An arginine on one helix of the target, a metallopeptidase domain-containing protein from an unclassified Pyrobaculum, marks the centre of this site. The starting nanobody lays a CDR1 tryptophan against it and hydrogen-bonds to it through the CDR3 backbone. CDR2 meets the neighbouring glutamate, while CDR3 spreads over nonpolar helical surfaces and a charged loop. All structures and binding effects here come from computation, not experiment.

Target: MEKIERILERYKIYIGVKDVKLVVRPYKTRDAFSDLTNRVIYLNEYLIDDEEVVEYLILRELIHIRLHMYPPMRYTGGLSYAEKFENTLYFLIPKEKVEEIREKMVKKLIEANRRLQ

Starting nanobody: DVQLVESGGGLVQPGGSLRLSCAASGFTFSKYWMSWFRQAPGKEREFIGAISPGTGRAYYAVSEKGRFTISRDNSKNTLYLQMNSLRPEDTAVYYCAAVSYLGFVLDPDGIDYWGQGTLVTVSS

Predicted structure:
Amino acid sequence: MEKIERILERYKIYIGVKDVKLVVRPYKTRDAFSDLTNRVIYLNEYLIDDEEVVEYLILRELIHIRLHMYPPMRYTGGLSYAEKFENTLYFLIPKEKVEEIREKMVKKLIEANRRLQ
Amino acid sequence: DVQLVESGGGLVQPGGSLRLSCAASGFTFSKYWMSWFRQAPGKEREFIGAISPGTGRAYYAVSEKGRFTISRDNSKNTLYLQMNSLRPEDTAVYYCAAVSYLGFVLDPDGIDYWGQGTLVTVSS
């Protein structure tokens, strides 16, 4: 928990969001999600033992919160939601590393589900 | 303009085998995680397994117990599900699903594209 909170605080400053709460819960199928209005990030407790996974999930959800606060303006010819998300994410975590992390998450959650049988 | 079209469903006897296909169009197939889900009557949609776009490694839910094999052919934009030793409890509508970096392949709510499904009935 203390290490996860340090990761959250660092990326909150970089992404430019405030008043973000973090909640850890067991989920069968979800890796993470957010209450975008109340700025609460929910992390799957079966995934938080890996720092790279936690870092990716926190960053991903913070970007969603940021884009909810400051949505893209279509009439100005700016980047779409997906383009802004990709640019921010891949600047901080290379695309190839993101895919490695996603494979690791899939493996970890399937294994966790086996233990719950 | 994205389409996922499942085929290969039908009626099969217990112990039989069936191969499902999912033809994809309208997106860069080779960059997407692909997965199979199924939904039996009166039940929620259930994750069967997924296959990564990069390594091509397949991951399976515990419930399939080694009877199913997922593969993909990026040159044909096609996902496959080989089902062996079929049982009556495998009776369901089988769905192809695709997810990008924005979603998570095990989470039905995070899937970007769904097929319309193909019915598999396992009965005498």

Numbering is sequential along each chain. Edited residues are always the binder's, and their contact partners the target's. The baseline is the best design so far.

## Variant 1: positions 101 and 102

In CDR3, the edits are Tyr101 to Val and Leu102 to Asp. Both original residues touch Phe85, and the tyrosine hydrogen-bonds to Ala82, Glu86 and target Arg102. The variant ranks better and becomes the baseline. Val101 keeps Phe85 and Glu86, reaches Leu89 and Tyr90, and bonds to Tyr56 through its backbone; Asp102 meets His64 and Phe85. A compact side chain may suit this largely nonpolar patch.

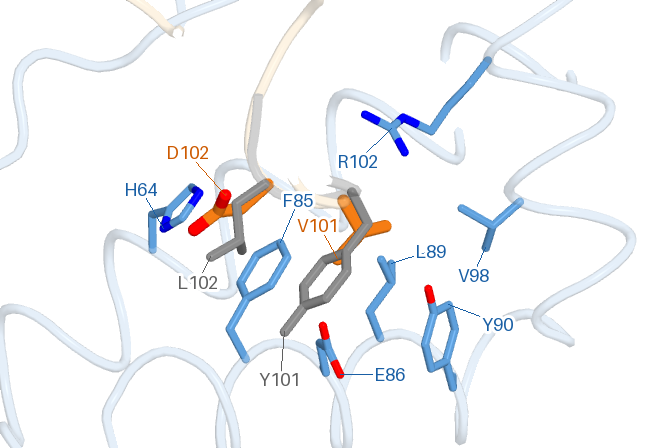
Tyr101 to Val and Leu102 to Asp near His64, Phe85 and Leu89, with old side chains gray, new ones orange and target residues blue. The close-ups each come from a single predicted structure, whose polar contacts are dashed; a bond that most other predictions lack is treated as absent in the text.

## Variant 2: positions 102 and 106

Asp102 to Tyr changes the contact with His64 and Phe85, and Leu106 to Ile the CDR3 contact with target Val106 and Leu109. The predicted effect is negative. Tyr102 adds Ala82 and Ile106 adds Thr29, so lost contacts do not explain it.

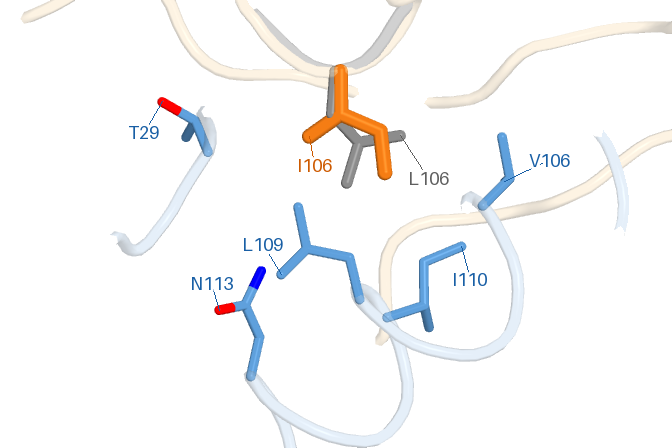
Leu106 to Ile beside target Thr29, Val106 and Leu109.

## Variant 3: positions 33 and 101

Trp33 to Tyr accompanies Val101 to Arg. The tryptophan hydrogen-bonds to Glu99 and covers target Arg102, Glu103 and Val106; the valine sits against Leu89 and its neighbours. This variant ranks far worse, and no reliable binding arrangement emerges. A smaller ring, a long charged chain in the valine's patch, or both could be responsible.

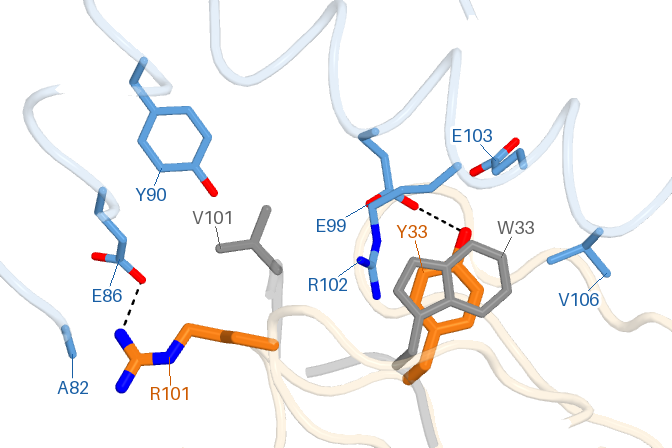
Val101 to Arg and Trp33 to Tyr, with target Glu86, Glu99 and Arg102.

## Variant 4: positions 52 and 57

CDR2 takes Ser52 to Thr and Arg57 to Phe. The serine hydrogen-bonds to Glu103, which the arginine only grazes. The result ranks worse. Thr52 touches Glu103 without bonding, Phe57 remains peripheral, and binder Thr55 loses its hold. The glutamate is probably left short of polar partners.

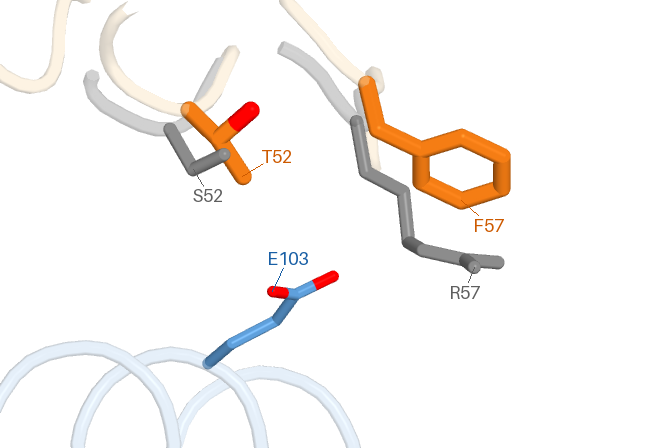
Ser52 to Thr and Arg57 to Phe around target Glu103.

## Variant 5: positions 53 and 100

Pro53 to Arg replaces a CDR2 residue that skims Glu99; Ser100 to Val replaces a CDR3 residue whose backbone bonds to target Arg102. Their predicted effect is negative. Arg53 forms a salt bridge with Glu99, but the backbone bond disappears and binder Thr55 leaves Glu103, losses that may outweigh the gain.

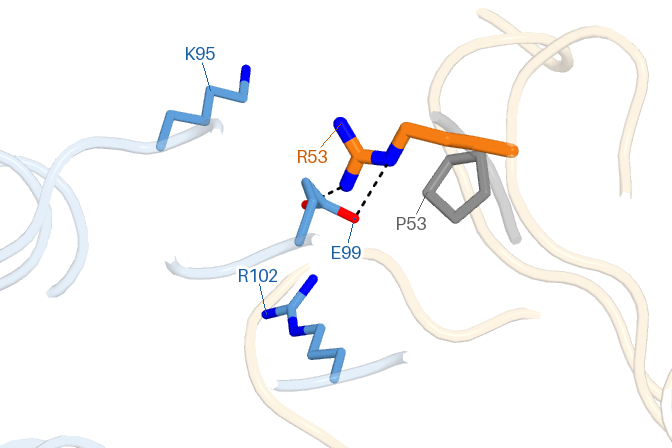
Pro53 to Arg near target Lys95, Glu99 and Arg102.

## Variant 6: positions 33, 55 and 104

The edits are Trp33 to Arg, Thr55 to Ile and Phe104 to Tyr. Trp33 covers target Arg102, Thr55 bonds to Glu103, and Phe104 in CDR3 rests among Thr29, Asp31, Met105, Val106 and Leu109. The variant ranks far worse and cannot be placed with confidence. Repulsion between the arginines is one possible cause among several.

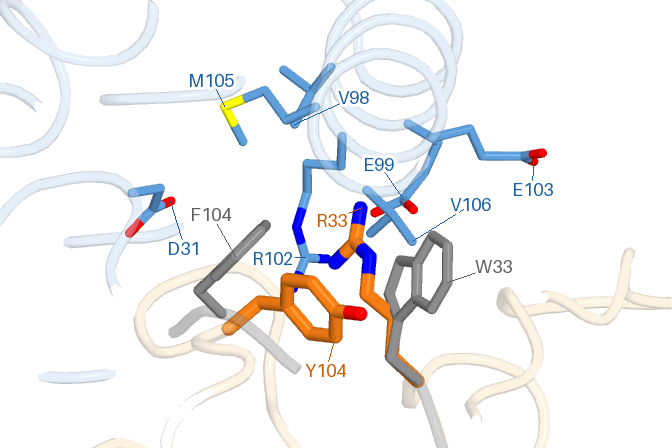
Phe104 to Tyr and Trp33 to Arg, laid onto the baseline pose near target Asp31, Arg102 and Met105.

## Variant 7: positions 52, 55 and 103

Ser52 to Met and Thr55 to Gln replace hydroxyls bonded to Glu103. Gly103 to Asn adds a side chain where the CDR3 backbone bonds to target Arg102. The predicted effect is strongly negative. Asn103 keeps that bond, but Met52 merely touches Glu103, Gln55 finds no stable partner, and binder Phe104 leaves Thr29. Lost hydrogen bonds and reduced loop flexibility may both matter.

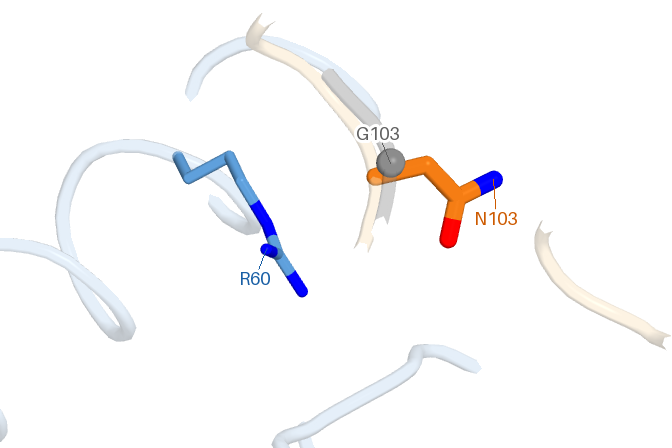
Gly103 to Asn beside target Arg60.

## Variant 8: positions 33, 53 and 101

Trp33 to Asp and Pro53 to His alter the surface facing Glu99, while Val101 to Trp enlarges the residue against Leu89 and Tyr90. The combination ranks far worse. The binder shifts: Asp33 lies near the like-charged Glu99, Trp101 occupies Tyr81, Ala82 and Phe85, and CDR2 loses hydrogen bonds to Glu103. Repulsion and excess bulk are plausible causes.

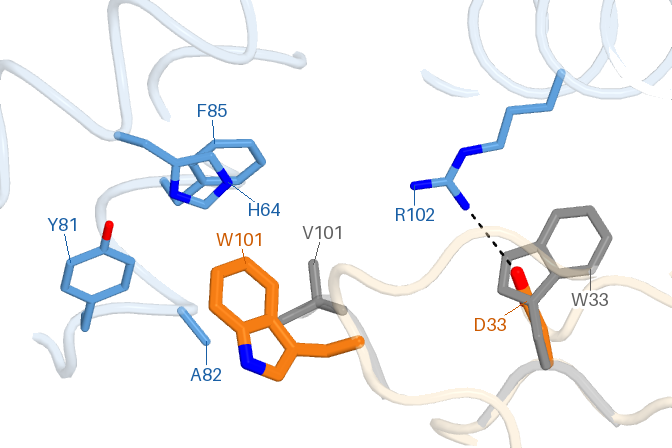
Val101 to Trp and Trp33 to Asp near target Tyr81, Phe85 and Arg102, with the old binder laid onto the new pose.

## Variant 9: positions 52 and 53

Ser52 to Ala removes a hydroxyl bonded to Glu103, and Pro53 to Ser adds one at the fringe of Glu99. The predicted effect is positive, and both edits enter the baseline. Ala52 still touches Glu103, while Ser53 hydrogen-bonds to Glu99. Small side chains may let CDR2 settle against the helix, trading one polar contact for another.

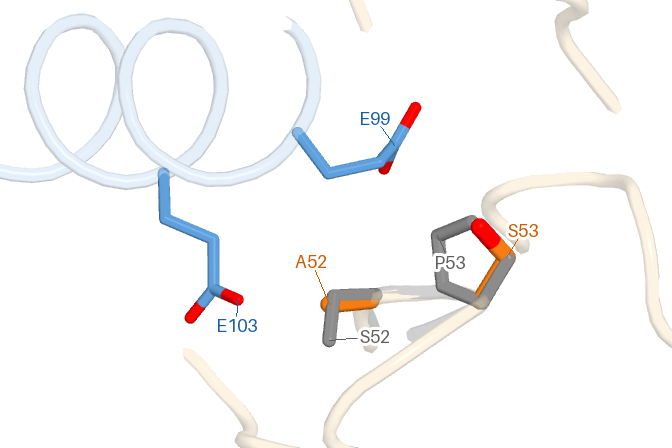
Ser52 to Ala and Pro53 to Ser facing target Glu99 and Glu103.

## Variant 10: positions 59, 107 and 108

Tyr59 to Met in CDR2 joins Asp107 to Glu and Pro108 to Asn in CDR3. Tyr59 bonds to Glu103 and lies along Val106 and Lys107, Asp107 pairs with Arg30, and Pro108 brushes Thr29. This ranks far worse. Met59 retains the packing without the hydrogen bond, and Glu107 touches Arg30 without a salt bridge, suggesting that precise polar geometry matters.

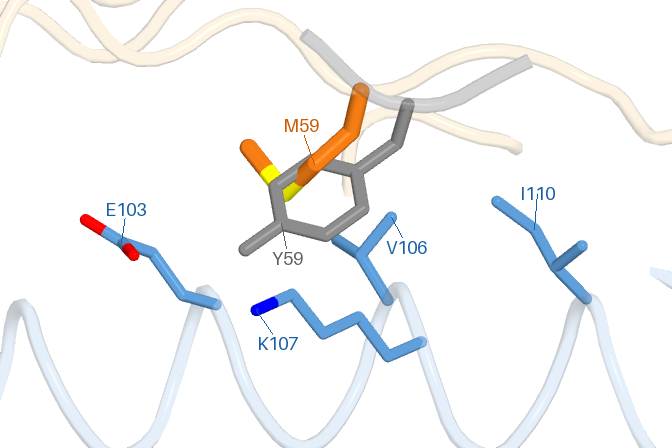
Tyr59 to Met against target Glu103, Val106 and Lys107.

## Variant 11: positions 55, 102 and 106

The edits are Thr55 to Arg, Asp102 to Arg and Leu106 to Met. Thr55 bonds to Glu103, Asp102 touches Phe85, and Leu106 meets Thr29, Val106 and Leu109. The variant ranks better, so all three carry forward.

The binder's new Arg102 forms a salt bridge with Glu86, lies across Tyr81, Ala82 and Phe85, and bonds to His64 through its backbone. Met106 extends to Ile110, and the backbones of binder Val101 and Gly103 bond to Tyr56 and Arg60 respectively. Arg55 has no lasting contact, so the gain plausibly comes from CDR3, though no edit is isolated.

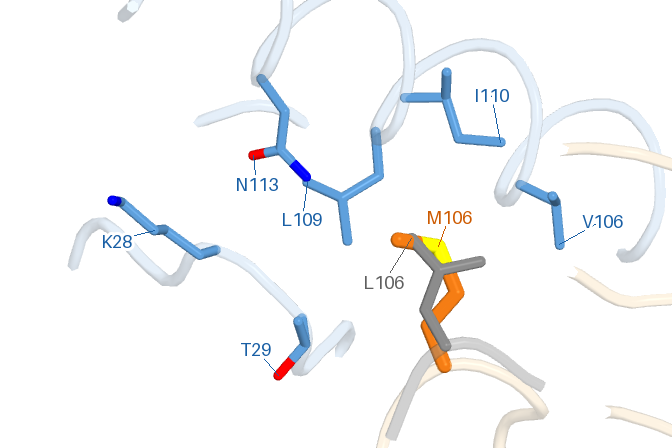
Leu106 to Met among target Thr29, Val106, Leu109 and Ile110.

## Variant 12: positions 33, 101 and 102

Trp33 to Tyr returns, with Val101 to Asp and Arg102 to Asp. Trp33 bonds to Glu99, Val101 touches Tyr56, Glu86 and Leu89, and the arginine pairs with Glu86. The predicted effect is large and negative, leaving no dependable pose. Two acids near Glu86 may compound the loss of the tryptophan.

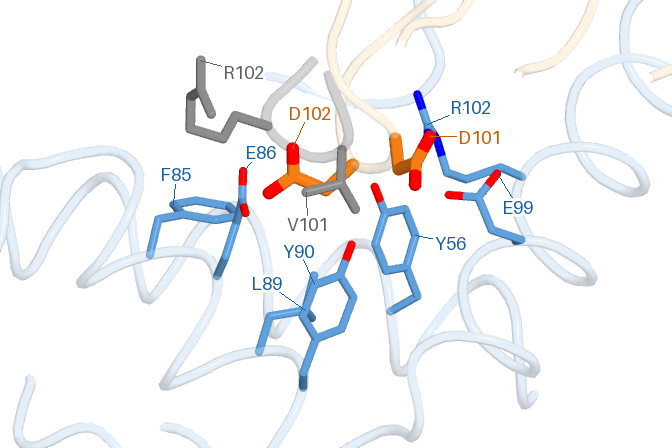
Val101 to Asp and Arg102 to Asp, laid onto the baseline pose near target Phe85, Glu86 and Leu89.

## Variant 13: positions 103 and 104

Gly103 to Arg comes with Phe104 to Leu. The glycine backbone bonds to Arg60, while the ring spans the target's Thr29 loop and Met105 helix. The pair ranks worse. Arg103 loses the bond, and Leu104 touches only Arg30 and Asp31. The loop apparently no longer bridges the two surfaces at this point.

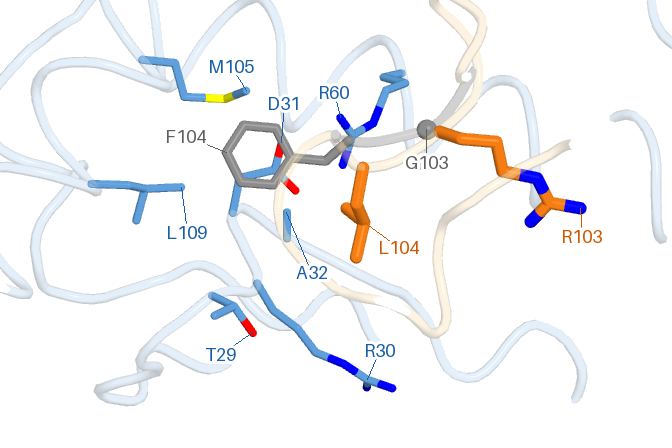
Phe104 to Leu and Gly103 to Arg near target Asp31, Arg60 and Met105.

## Variant 14: positions 106 and 107

Met106 to Thr shortens a side chain touching Thr29, Val106, Leu109 and Ile110; Asp107 to Lys reverses the charge paired with Arg30. The design ranks far worse. Thr106 bonds to the Thr29 backbone but gives up Val106 and Ile110. Lys107 pairs with Asp31 instead, close to the positive Arg60. The new polar contacts seem a poor exchange.

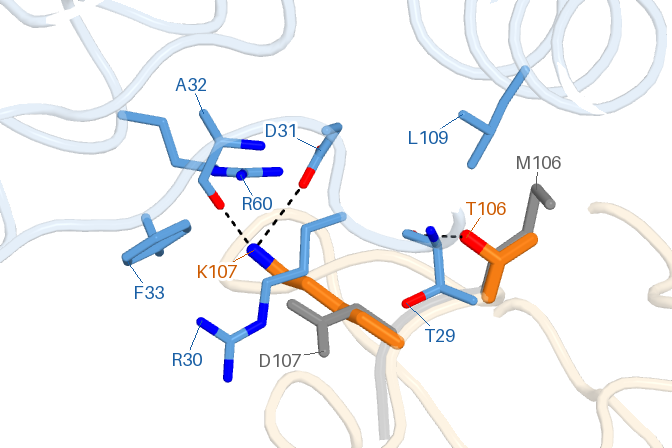
Asp107 to Lys and Met106 to Thr beside target Thr29, Arg30, Asp31 and Arg60.

## Variant 15: positions 52 and 101

Ala52 to Ser restores a hydroxyl at the edge of Glu103. Val101 to Asp changes the contact with target Tyr56, Glu86, Leu89 and Arg102. The predicted effect is about neutral, and the baseline stays. Ser52 bonds to Glu103 and Asp101 to Tyr90, gains perhaps offset by repulsion from Glu86 and Glu99.

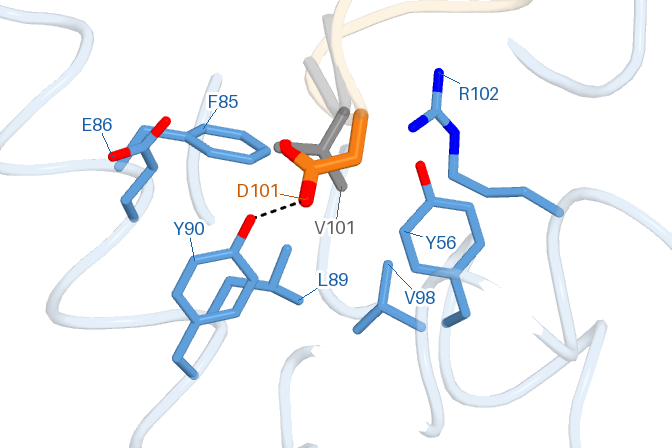
Val101 to Asp among target Tyr56, Glu86 and Tyr90.

## Variant 16: positions 103, 104 and 108

The edits are Gly103 to Lys, Phe104 to Met and Pro108 to Met. Gly103 bonds to Arg60, Phe104 reaches Met105, Val106 and Leu109, and Pro108 skims Thr29. This variant ranks worse. Lys103 loses the bond, Met104 touches only Arg30 and Asp31, and Met108 lacks a steady partner. As in variant 13, losing the bond and the helix packing probably contributes.

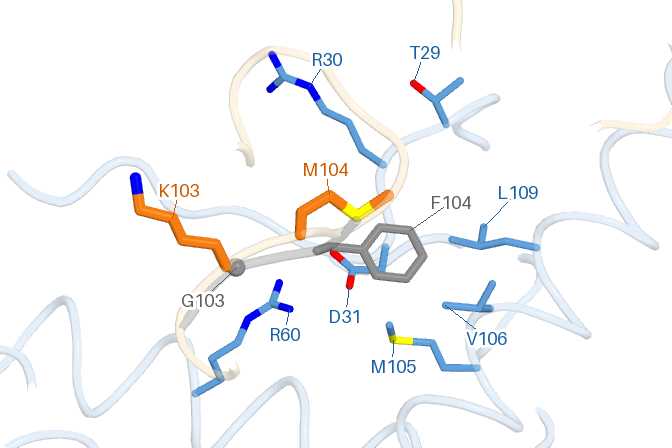
Phe104 to Met and Gly103 to Lys near target Arg30, Arg60 and Met105.

## Variant 17: positions 33 and 101

Trp33 to Ile removes the ring covering target Arg102, and Val101 to Gln lengthens the residue against Tyr56 and Leu89. A strongly negative predicted effect follows, with no convincing placement of the binder. Isoleucine may fit the helix poorly, or glutamine may crowd its patch.

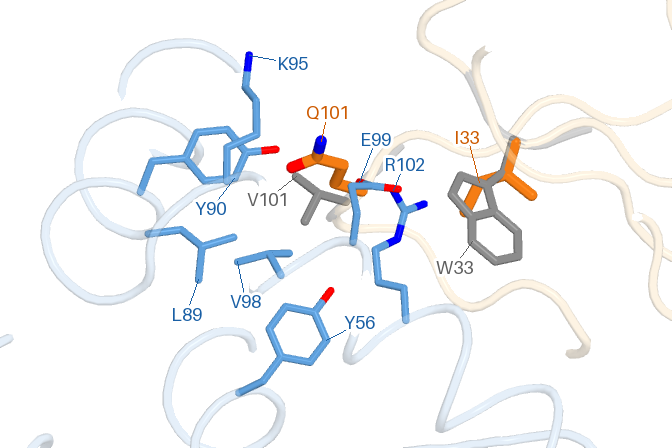
Val101 to Gln and Trp33 to Ile, laid onto the baseline pose near target Tyr56, Glu99 and Arg102.

## Variant 18: positions 33, 53 and 57

Trp33 to Met accompanies Ser53 to Arg and Arg57 to Gln. Trp33 bonds to Glu99, which Ser53 now only brushes, and Arg57 sits near the like-charged Lys107. The variant ranks about the same and is not kept. Met33 retains only target Arg102, while Arg53 forms a salt bridge with Glu99. That bridge and reduced repulsion may compensate for the missing ring.

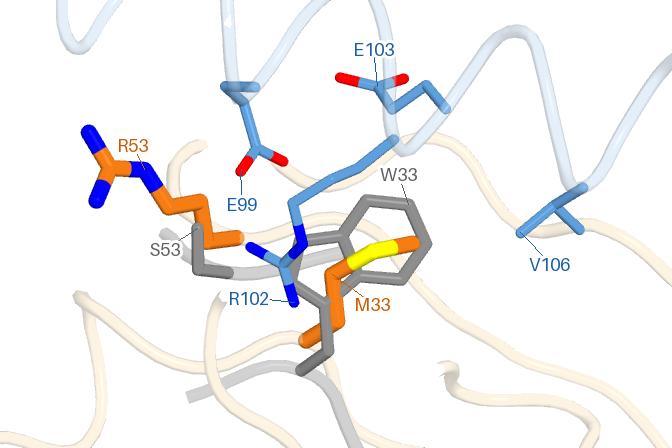
Trp33 to Met and Ser53 to Arg facing target Glu99 and Arg102.

## The final design and what the target wants

Variant 11 is the best overall and ranks far better than the start. It carries Ser52 to Ala, Pro53 to Ser, Thr55 to Arg, Tyr101 to Val, Leu102 to Arg and Leu106 to Met.

Final nanobody: DVQLVESGGGLVQPGGSLRLSCAASGFTFSKYWMSWFRQAPGKEREFIGAIASGRGRAYYAVSEKGRFTISRDNSKNTLYLQMNSLRPEDTAVYYCAAVSVRGFVMDPDGIDYWGQGTLVTVSS

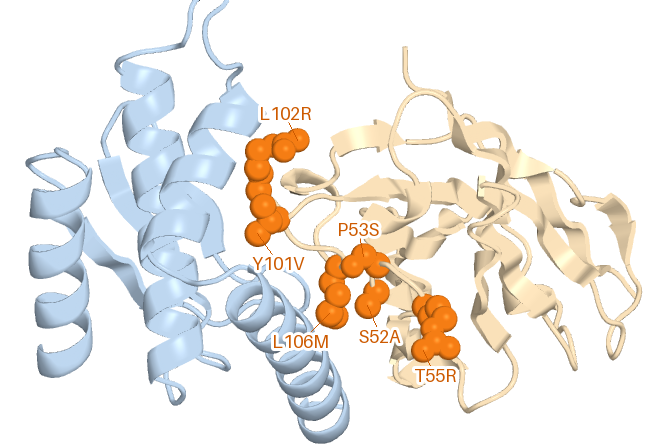
The final complex, with the target pale blue, the binder pale orange and side chains that differ from the start as orange spheres.

Because edits always come in groups, preferences at single positions are inferences. In the binder's CDR3, the predictions favor compact Val101 against Tyr56 and Leu89, Arg102 paired with Glu86, and Gly103 with its backbone at Arg60. They also favor aromatic Phe104 and long, nonpolar Met106 against target Val106 and Leu109, with binder Asp107 and the unedited Asp109 pairing with Arg30.

Along the helix bearing target Arg102, they favor binder Trp33 and Tyr59, which combine packing with hydrogen bonds, and a small residue at position 52. Methionine at 33 and aspartate at 101 are each tolerated in one combination. The predictions argue against replacing Trp33 and Val101 together, exchanging the Gly103 and Phe104 pair for basic and aliphatic residues, or giving up the Asp107 salt bridge to Arg30.